Biochemist: A phenylalanine on a short helix stands out at this site, with a histidine and an arginine just before it. The target is a GAF domain-containing protein from Photobacterium, and the binder is a nanobody.

Target: MHTEYSESENVIRRLNEIAQLYDKGFDAQMNALIQLGLERFNLDIGILAQVEGDTYTIRHCICPEHMPLMPGNQFEFGMTYCAVTCESNGVVAVEHVGNSDILGSHPAYRHFGLESYIAIPIHVGGVTWGTLNFSSPAPYPRAFKDIDTDTLQLMASWIETELVRRMQENER

Starting nanobody: QLQLVESGGGLVQAGGSMRLSCAASGSIGDYLMGWHRQAPGKQRELVAAISGGFTIYDDSVKGRFTISRDNTKNTVYLQMNSLKVEDTAVYYCARRPSLFSPLVYWGQGTQVTVSS

Here is the predicted structure of the unmutated complex.
Amino acid sequence: MHTEYSESENVIRRLNEIAQLYDKGFDAQMNALIQLGLERFNLDIGILAQVEGDTYTIRHCICPEHMPLMPGNQFEFGMTYCAVTCESNGVVAVEHVGNSDILGSHPAYRHFGLESYIAIPIHVGGVTWGTLNFSSPAPYPRAFKDIDTDTLQLMASWIETELVRRMQENER
Amino acid sequence: QLQLVESGGGLVQAGGSMRLSCAASGSIGDYLMGWHRQAPGKQRELVAAISGGFTIYDDSVKGRFTISRDNTKNTVYLQMNSLKVEDTAVYYCARRPSLFSPLVYWGQGTQVTVSS
């Protein structure tokens, strides 16, 4: 069964499994989704972050042991790659930030030390809520392909739908 | 070769205060400096970190501990207030180029013991 599925089919199957975690709470779902993304992209760091005004807040993250990042950490929005991602209004995929004209001179490169980065804005009700991003301190060993950015789009759409559903239920 | 030397540890009663220092043999101004701790039988964990752009604290120490630095003295400090027995650990200074860099230089550690 497992060797018969494409990467895209496996992501869809895993997203359906994550949907089954609804009663375990949004934190459990996001932990599983971020882990899926780390596996799919073969990257080290996964972050779901919320943007409120000039503040970037880590809501969920997975990173290597001993890296000093925790949920609840806050950064100035303009000091993060997220500012570039939100401005682009689409997927940002950079294999080697040090060689990038867009991100290589950004203050975030110096402070965070991320060489590979793939990210997408998360919208709720037509308004930017935050970003989903995956990254590593090493350059990506190949070019990001359309299938990679399509997969990230699928994950983002899944998060957006789940956020809306949970917010509507809390309003009752 | 970079050296990081921690000092200021020792025995303190619960509710007390202590200040740790980390003297670096080289420049710290362009680096992320941090304090980690390791209690007996546990993994080393981040306590606090400071760079030119931000500070980070573990939730267990927020409001009680303050990280600071003096770039002219190449020294990083950890002010620890309202100490609890759970804060007992060996405290290590660390230097890294950036938040997510895998290149970390560690100090030798200084023992902090909080008695009830």

How do they meet?

Structural biologist: That residue is the target's Phe112, approached by the nanobody's CDR2 and CDR3 loops. The structures and all effects on binding are computed predictions, with nothing measured. Numbering runs sequentially along each chain and follows no antibody scheme. Each round compares a nanobody mutation with the parent, the best design so far.

Biochemist: What does Thr55Leu do in CDR2?

Structural biologist: Thr55 has no steady contact with the target. The mutation is predicted to strengthen binding greatly, and this variant becomes the parent. Leu55 only grazes target Gln74, Phe75 and Glu76. Elsewhere, nanobody Glu45 now rests on target Met70, while nanobody Ser51 gains a hydrogen bond to target Arg110 and packing against His111. The benefit may therefore come from how the whole nanobody sits.

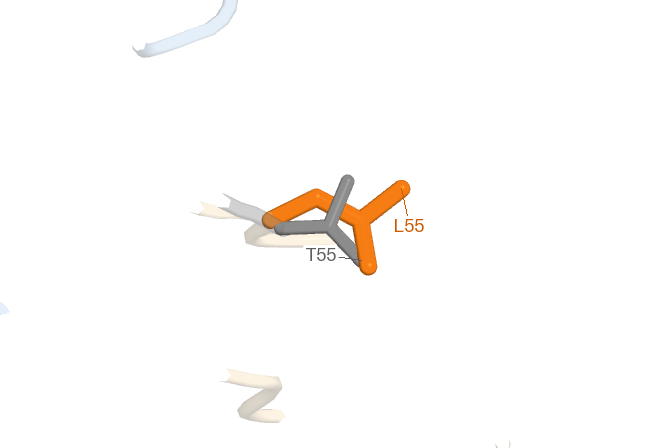
Thr55Leu, with the old binder laid onto the new pose, the old side chain gray and the new one orange; target residues, blue in close-ups, are too distant to appear here. Throughout, dashed lines are the polar contacts of just the one model drawn; the description keeps to bonds found in a majority of the models.

Biochemist: And Ser51Arg, in the same loop?

Structural biologist: Ser51 hydrogen-bonds to target Arg110 and His111 and lies against the histidine. Arginine comes out ahead in the prediction and is carried forward. It packs against both residues and hydrogen-bonds to the backbone of Arg110. That longer reach apparently outweighs the cost of bringing two positive charges together.

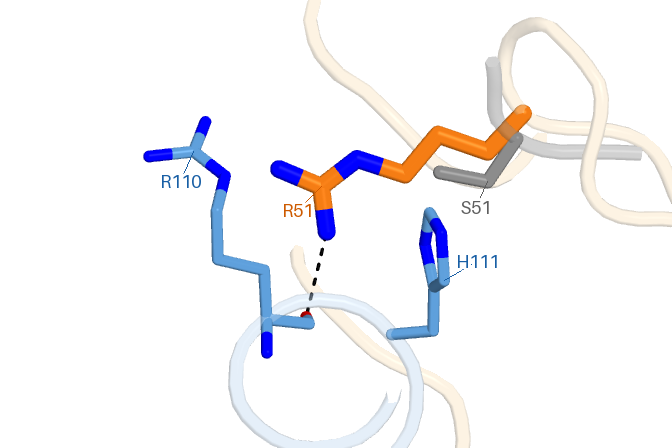
Ser51Arg beside target Arg110 and His111.

Biochemist: What about Asp58Glu?

Structural biologist: Asp58, in CDR2, hydrogen-bonds to target Asn73. The modelled interaction gets much weaker, so aspartate stays. Glu58 merely brushes target Gly72 and Asn73. Its charge is the same, but the extra methylene probably carries the carboxylate out of bonding position.

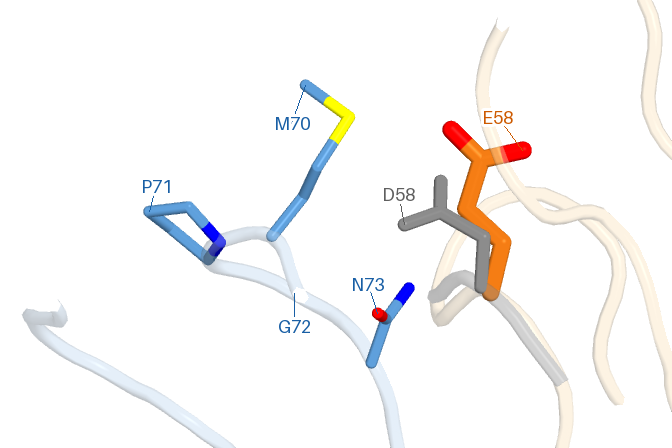
Asp58Glu with target Met70, Pro71, Gly72 and Asn73.

Biochemist: How does Arg51Ile fare?

Structural biologist: Arg51 lies against target Arg110 and His111, bonding to the former's backbone. The isoleucine variant is expected to be a much weaker binder. Only the packing against His111 remains, plausibly because this shorter, branched side chain has less reach and no hydrogen-bond donor.

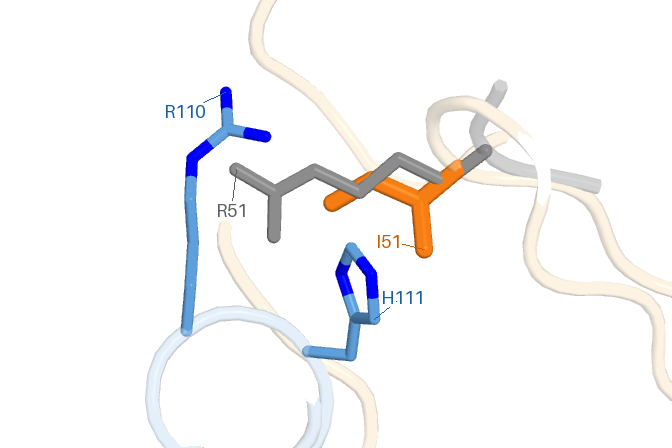
Arg51Ile next to target Arg110 and His111.

Biochemist: Over in CDR3, what happens with Leu99Trp?

Structural biologist: Leu99 nestles among target Pro68, Phe75 and Phe112, and its backbone hydrogen-bonds to that of His111. Tryptophan comes out far behind in the prediction. All those contacts persist, so they don't explain the loss. The large indole may fit awkwardly in a space that suits leucine.

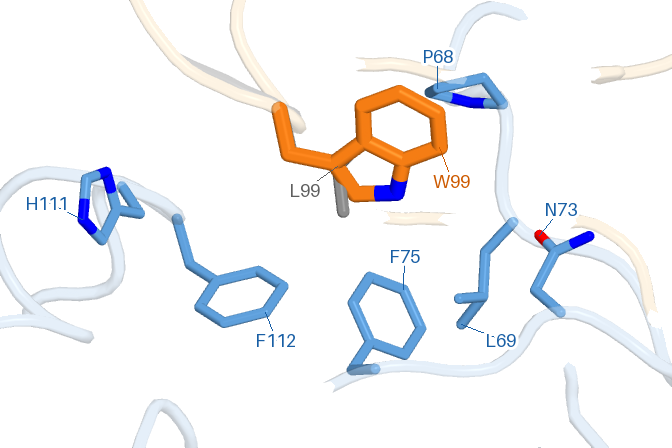
Leu99Trp among target residues including Pro68, Phe75, His111 and Phe112.

Biochemist: And Leu99Tyr?

Structural biologist: This round starts from the same leucine, set against target Pro68, Phe75 and Phe112. The mutation is predicted to weaken binding sharply. Tyr99 nevertheless keeps the old contacts, adds packing against target Leu69, and hydrogen-bonds to the Leu69 backbone and to Asn73. Those additions may not repay the cost of accommodating a rigid ring.

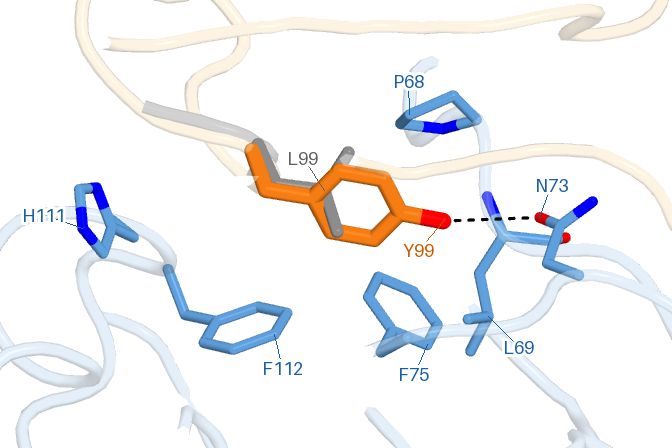
Leu99Tyr with target Pro68, Leu69, Asn73, Phe75, His111 and Phe112.

Biochemist: What does Asp30Pro do in CDR1?

Structural biologist: Asp30 forms a salt bridge with target Arg110. The prediction comes out about level, and the parent is retained. Pro30 has no lasting target contact, and nanobody Arg51 trades its hydrogen bond to the Arg110 backbone for one to target His111. The salt bridge seems dispensable, as those exposed to water often are.

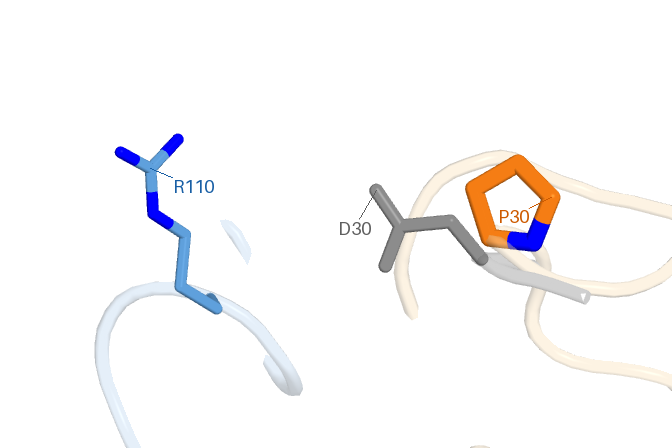
Asp30Pro near target Arg110.

Biochemist: How about Arg51Tyr?

Structural biologist: The parent's arginine has its bond to the backbone of target Arg110 and packs against that residue and His111. With tyrosine, the modelled interaction gets weaker. The ring still touches both residues, but the hydrogen bond is gone, suggesting that packing supplies only part of what this position contributes.

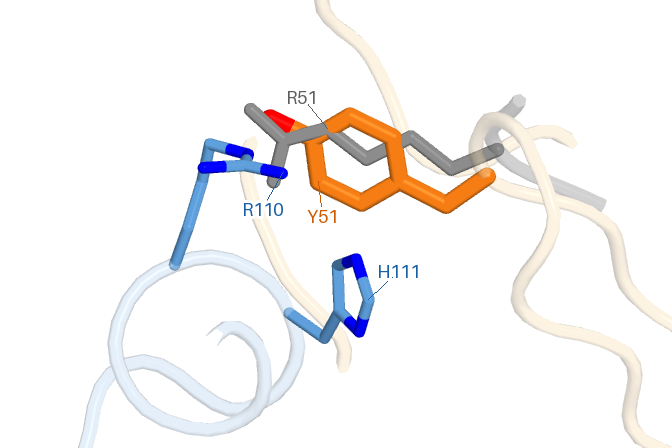
Arg51Tyr alongside target Arg110 and His111.

Biochemist: What follows from Ser98Gly?

Structural biologist: Ser98, in CDR3, lightly touches the target from Arg110 through Gly113. The glycine variant is expected to be a weaker binder. Gly98 makes no steady contact, and nanobody Arg51 loses its hold on target Arg110 and His111. New contacts appear, from nanobody Ile56, Leu99 and Phe100 to target Asn73, Leu69 and His66 respectively, but apparently fail to compensate. Glycine's flexibility may let the loop shift.

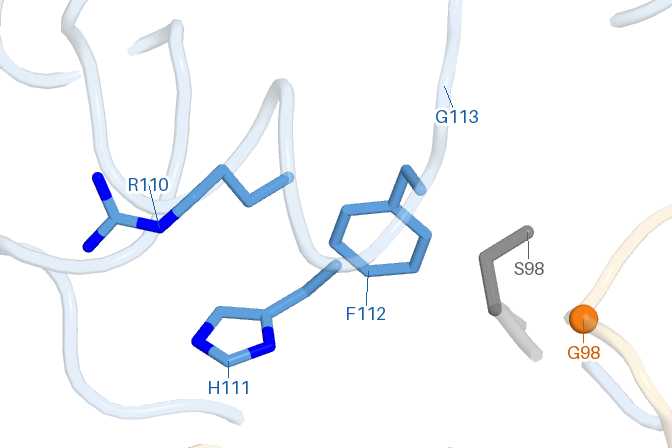
Ser98Gly with target Arg110, His111, Phe112 and Gly113.

Biochemist: And Pro102Ser, further along CDR3?

Structural biologist: Pro102 rests against target His66. Predicted binding is essentially unchanged, and the parent keeps its proline. Ser102 only skims His66, so neither that packing nor proline's rigidity appears to matter much here.

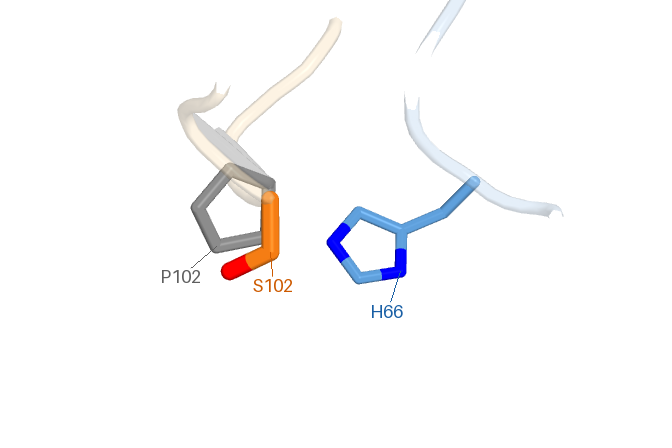
Pro102Ser beside target His66.

Biochemist: What does Arg51His give?

Structural biologist: Arg51 again starts out against target Arg110 and His111, with its hydrogen bond to the target backbone. Histidine roughly ties in the prediction, so arginine stays. His51 packs against and hydrogen-bonds to both residues. Combining packing on both with a polar bond seems to be what counts, and serine, isoleucine and tyrosine each lack part of that.

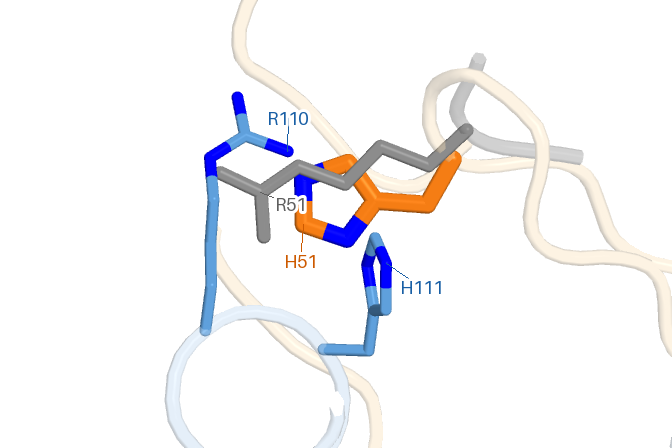
Arg51His with target Arg110 and His111.

Biochemist: How does Gly53Asp compare?

Structural biologist: Gly53, in CDR2, scarcely reaches target Met79. The mutation is predicted to strengthen binding, and it joins Leu55 and Arg51 in the parent. Asp53 packs against Met79. No salt bridge appears, so the gain may reflect added contact surface or a steadier loop more than charge.

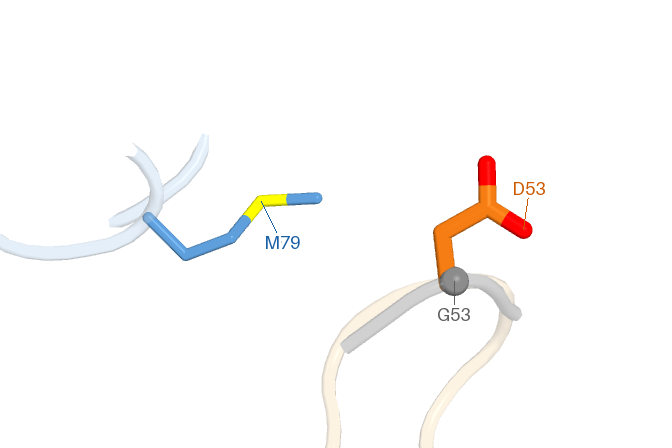
Gly53Asp next to target Met79.

Biochemist: What about Ile56Asp?

Structural biologist: Ile56, also in CDR2, leans on target Phe75. Aspartate comes out far behind in the prediction. This variant cannot be placed reliably on the target, so its contacts are unknown. A likely cause is the cost of stripping water from a carboxylate beside an aromatic ring that previously had a hydrophobic partner.

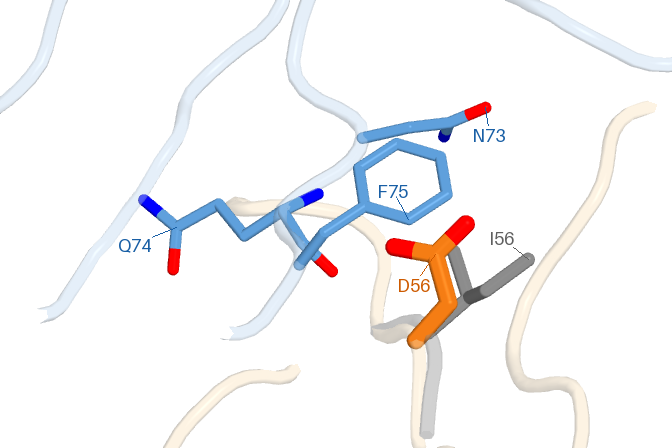
Ile56Asp, with the variant laid onto the parent's pose, beside target Asn73, Gln74 and Phe75.

Biochemist: And Arg96Gly in CDR3?

Structural biologist: Arg96 lies against target Pro68. The modelled interaction gets far weaker. Gly96 has no stable target contact, and nanobody Pro102 also loses its packing against target His66. Since reducing that second contact matters little in Pro102Ser, the likelier causes are lost cover for Pro68 and a looser loop.

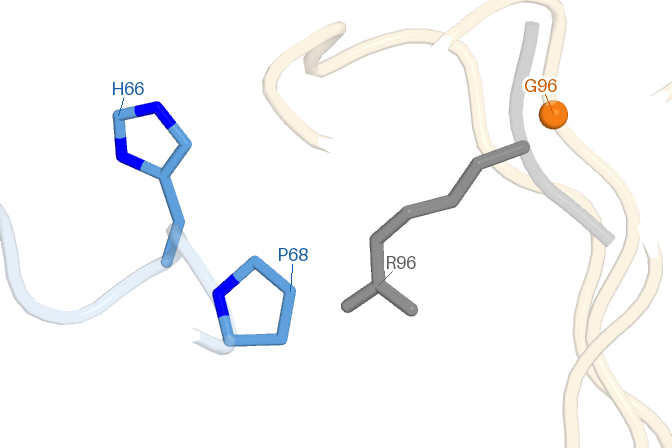
Arg96Gly with target His66 and Pro68.

Biochemist: What happens with Asp58Val?

Structural biologist: Asp58 supplies the hydrogen bond to target Asn73. Valine is predicted to weaken binding greatly. It just grazes target Gly72 and Asn73, while nanobody Glu45 and Pro102 lose their packing against target Met70 and His66 respectively. Nanobody Asp30 regains its salt bridge to target Arg110, absent in the current parent. Together with the glutamate result, this suggests that position 58 needs a precisely placed polar group.

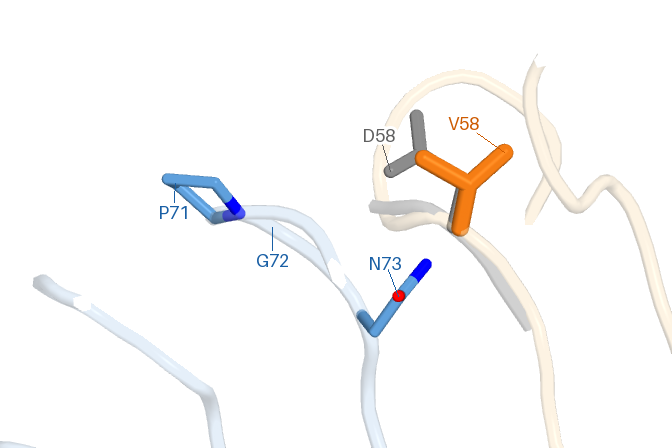
Asp58Val near target Pro71, Gly72 and Asn73.

Biochemist: How does Phe54Tyr turn out?

Structural biologist: Phe54, in CDR2, sits among target Phe75, Met79, His111 and Phe112. The tyrosine variant is expected to be a far weaker binder. It retains Met79 and His111 but loses both target phenylalanines. The added hydroxyl probably displaces the ring from a largely nonpolar pocket.

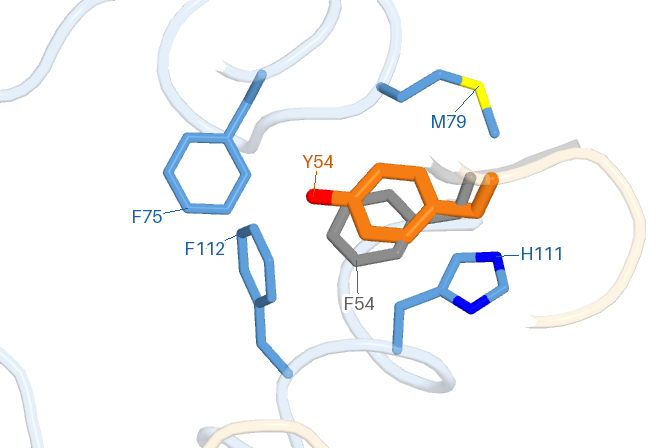
Phe54Tyr among target Phe75, Met79, His111 and Phe112.

Biochemist: And Leu99Ile?

Structural biologist: Leu99 touches target Pro68, Phe75 and Phe112 and has its backbone bond to His111. Isoleucine comes out behind in the prediction, though by a smaller margin than the aromatic replacements. It exchanges contact with target Phe75 for Leu69 and keeps the rest. As the two side chains are isomers, the position of the branch probably matters.

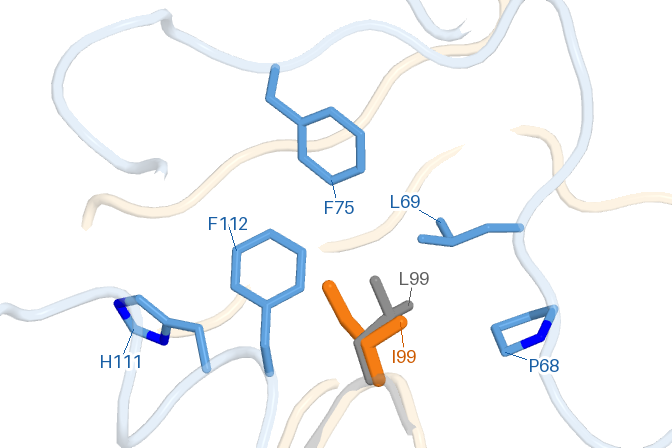
Leu99Ile with target Pro68, Leu69, Phe75, His111 and Phe112.

Biochemist: Which design ranks highest overall?

Structural biologist: It is Ser51Arg + Gly53Asp + Thr55Leu, with all three mutations in CDR2. Its interface is confidently modelled, and it is expected to be a much stronger binder than the starting nanobody.

Its sequence is: QLQLVESGGGLVQAGGSMRLSCAASGSIGDYLMGWHRQAPGKQRELVAAIRGDFLIYDDSVKGRFTISRDNTKNTVYLQMNSLKVEDTAVYYCARRPSLFSPLVYWGQGTQVTVSS

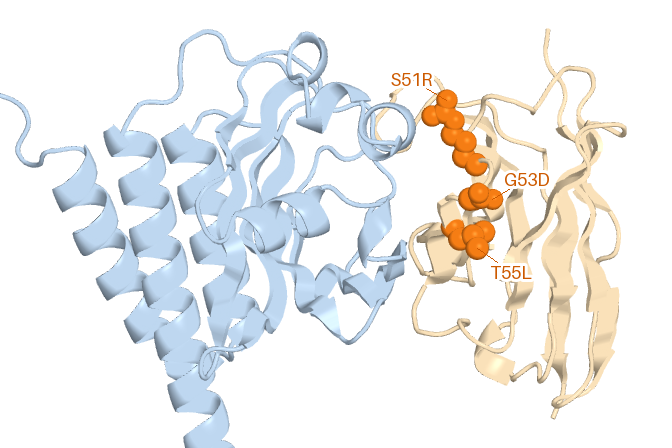
The whole final complex, with the target pale blue, the nanobody pale orange and side chains that differ from the start as orange spheres.

Biochemist: So what does this target want from a binder?

Structural biologist: The predictions favor a closely fitted hydrophobic core around target Phe75 and Phe112, supplied by nanobody Phe54, Ile56 and Leu99. Nanobody Phe100 extends it to target Ile45, Met67, Leu69 and Leu114, though no mutation tests that residue. The backbones of Leu99 and Phe100 also hydrogen-bond to those of target His111 and Phe112.

Around that core, they favor arginine or histidine at nanobody position 51, for both packing and hydrogen bonding at target Arg110 and His111, and a short aspartate at 58 for target Asn73. They also prefer leucine at 55, aspartate at 53 against target Met79, and keeping nanobody Arg96 and Ser98. Nanobody positions 30 and 102 each tolerate the one replacement tried.

The changes they disfavor in the nanobody are aromatic rings or a shifted branch at 99, a ring hydroxyl at 54, a negative charge at 56, glycine at 96 or 98, and side chains that give up the hydrogen bonds at 51 or 58.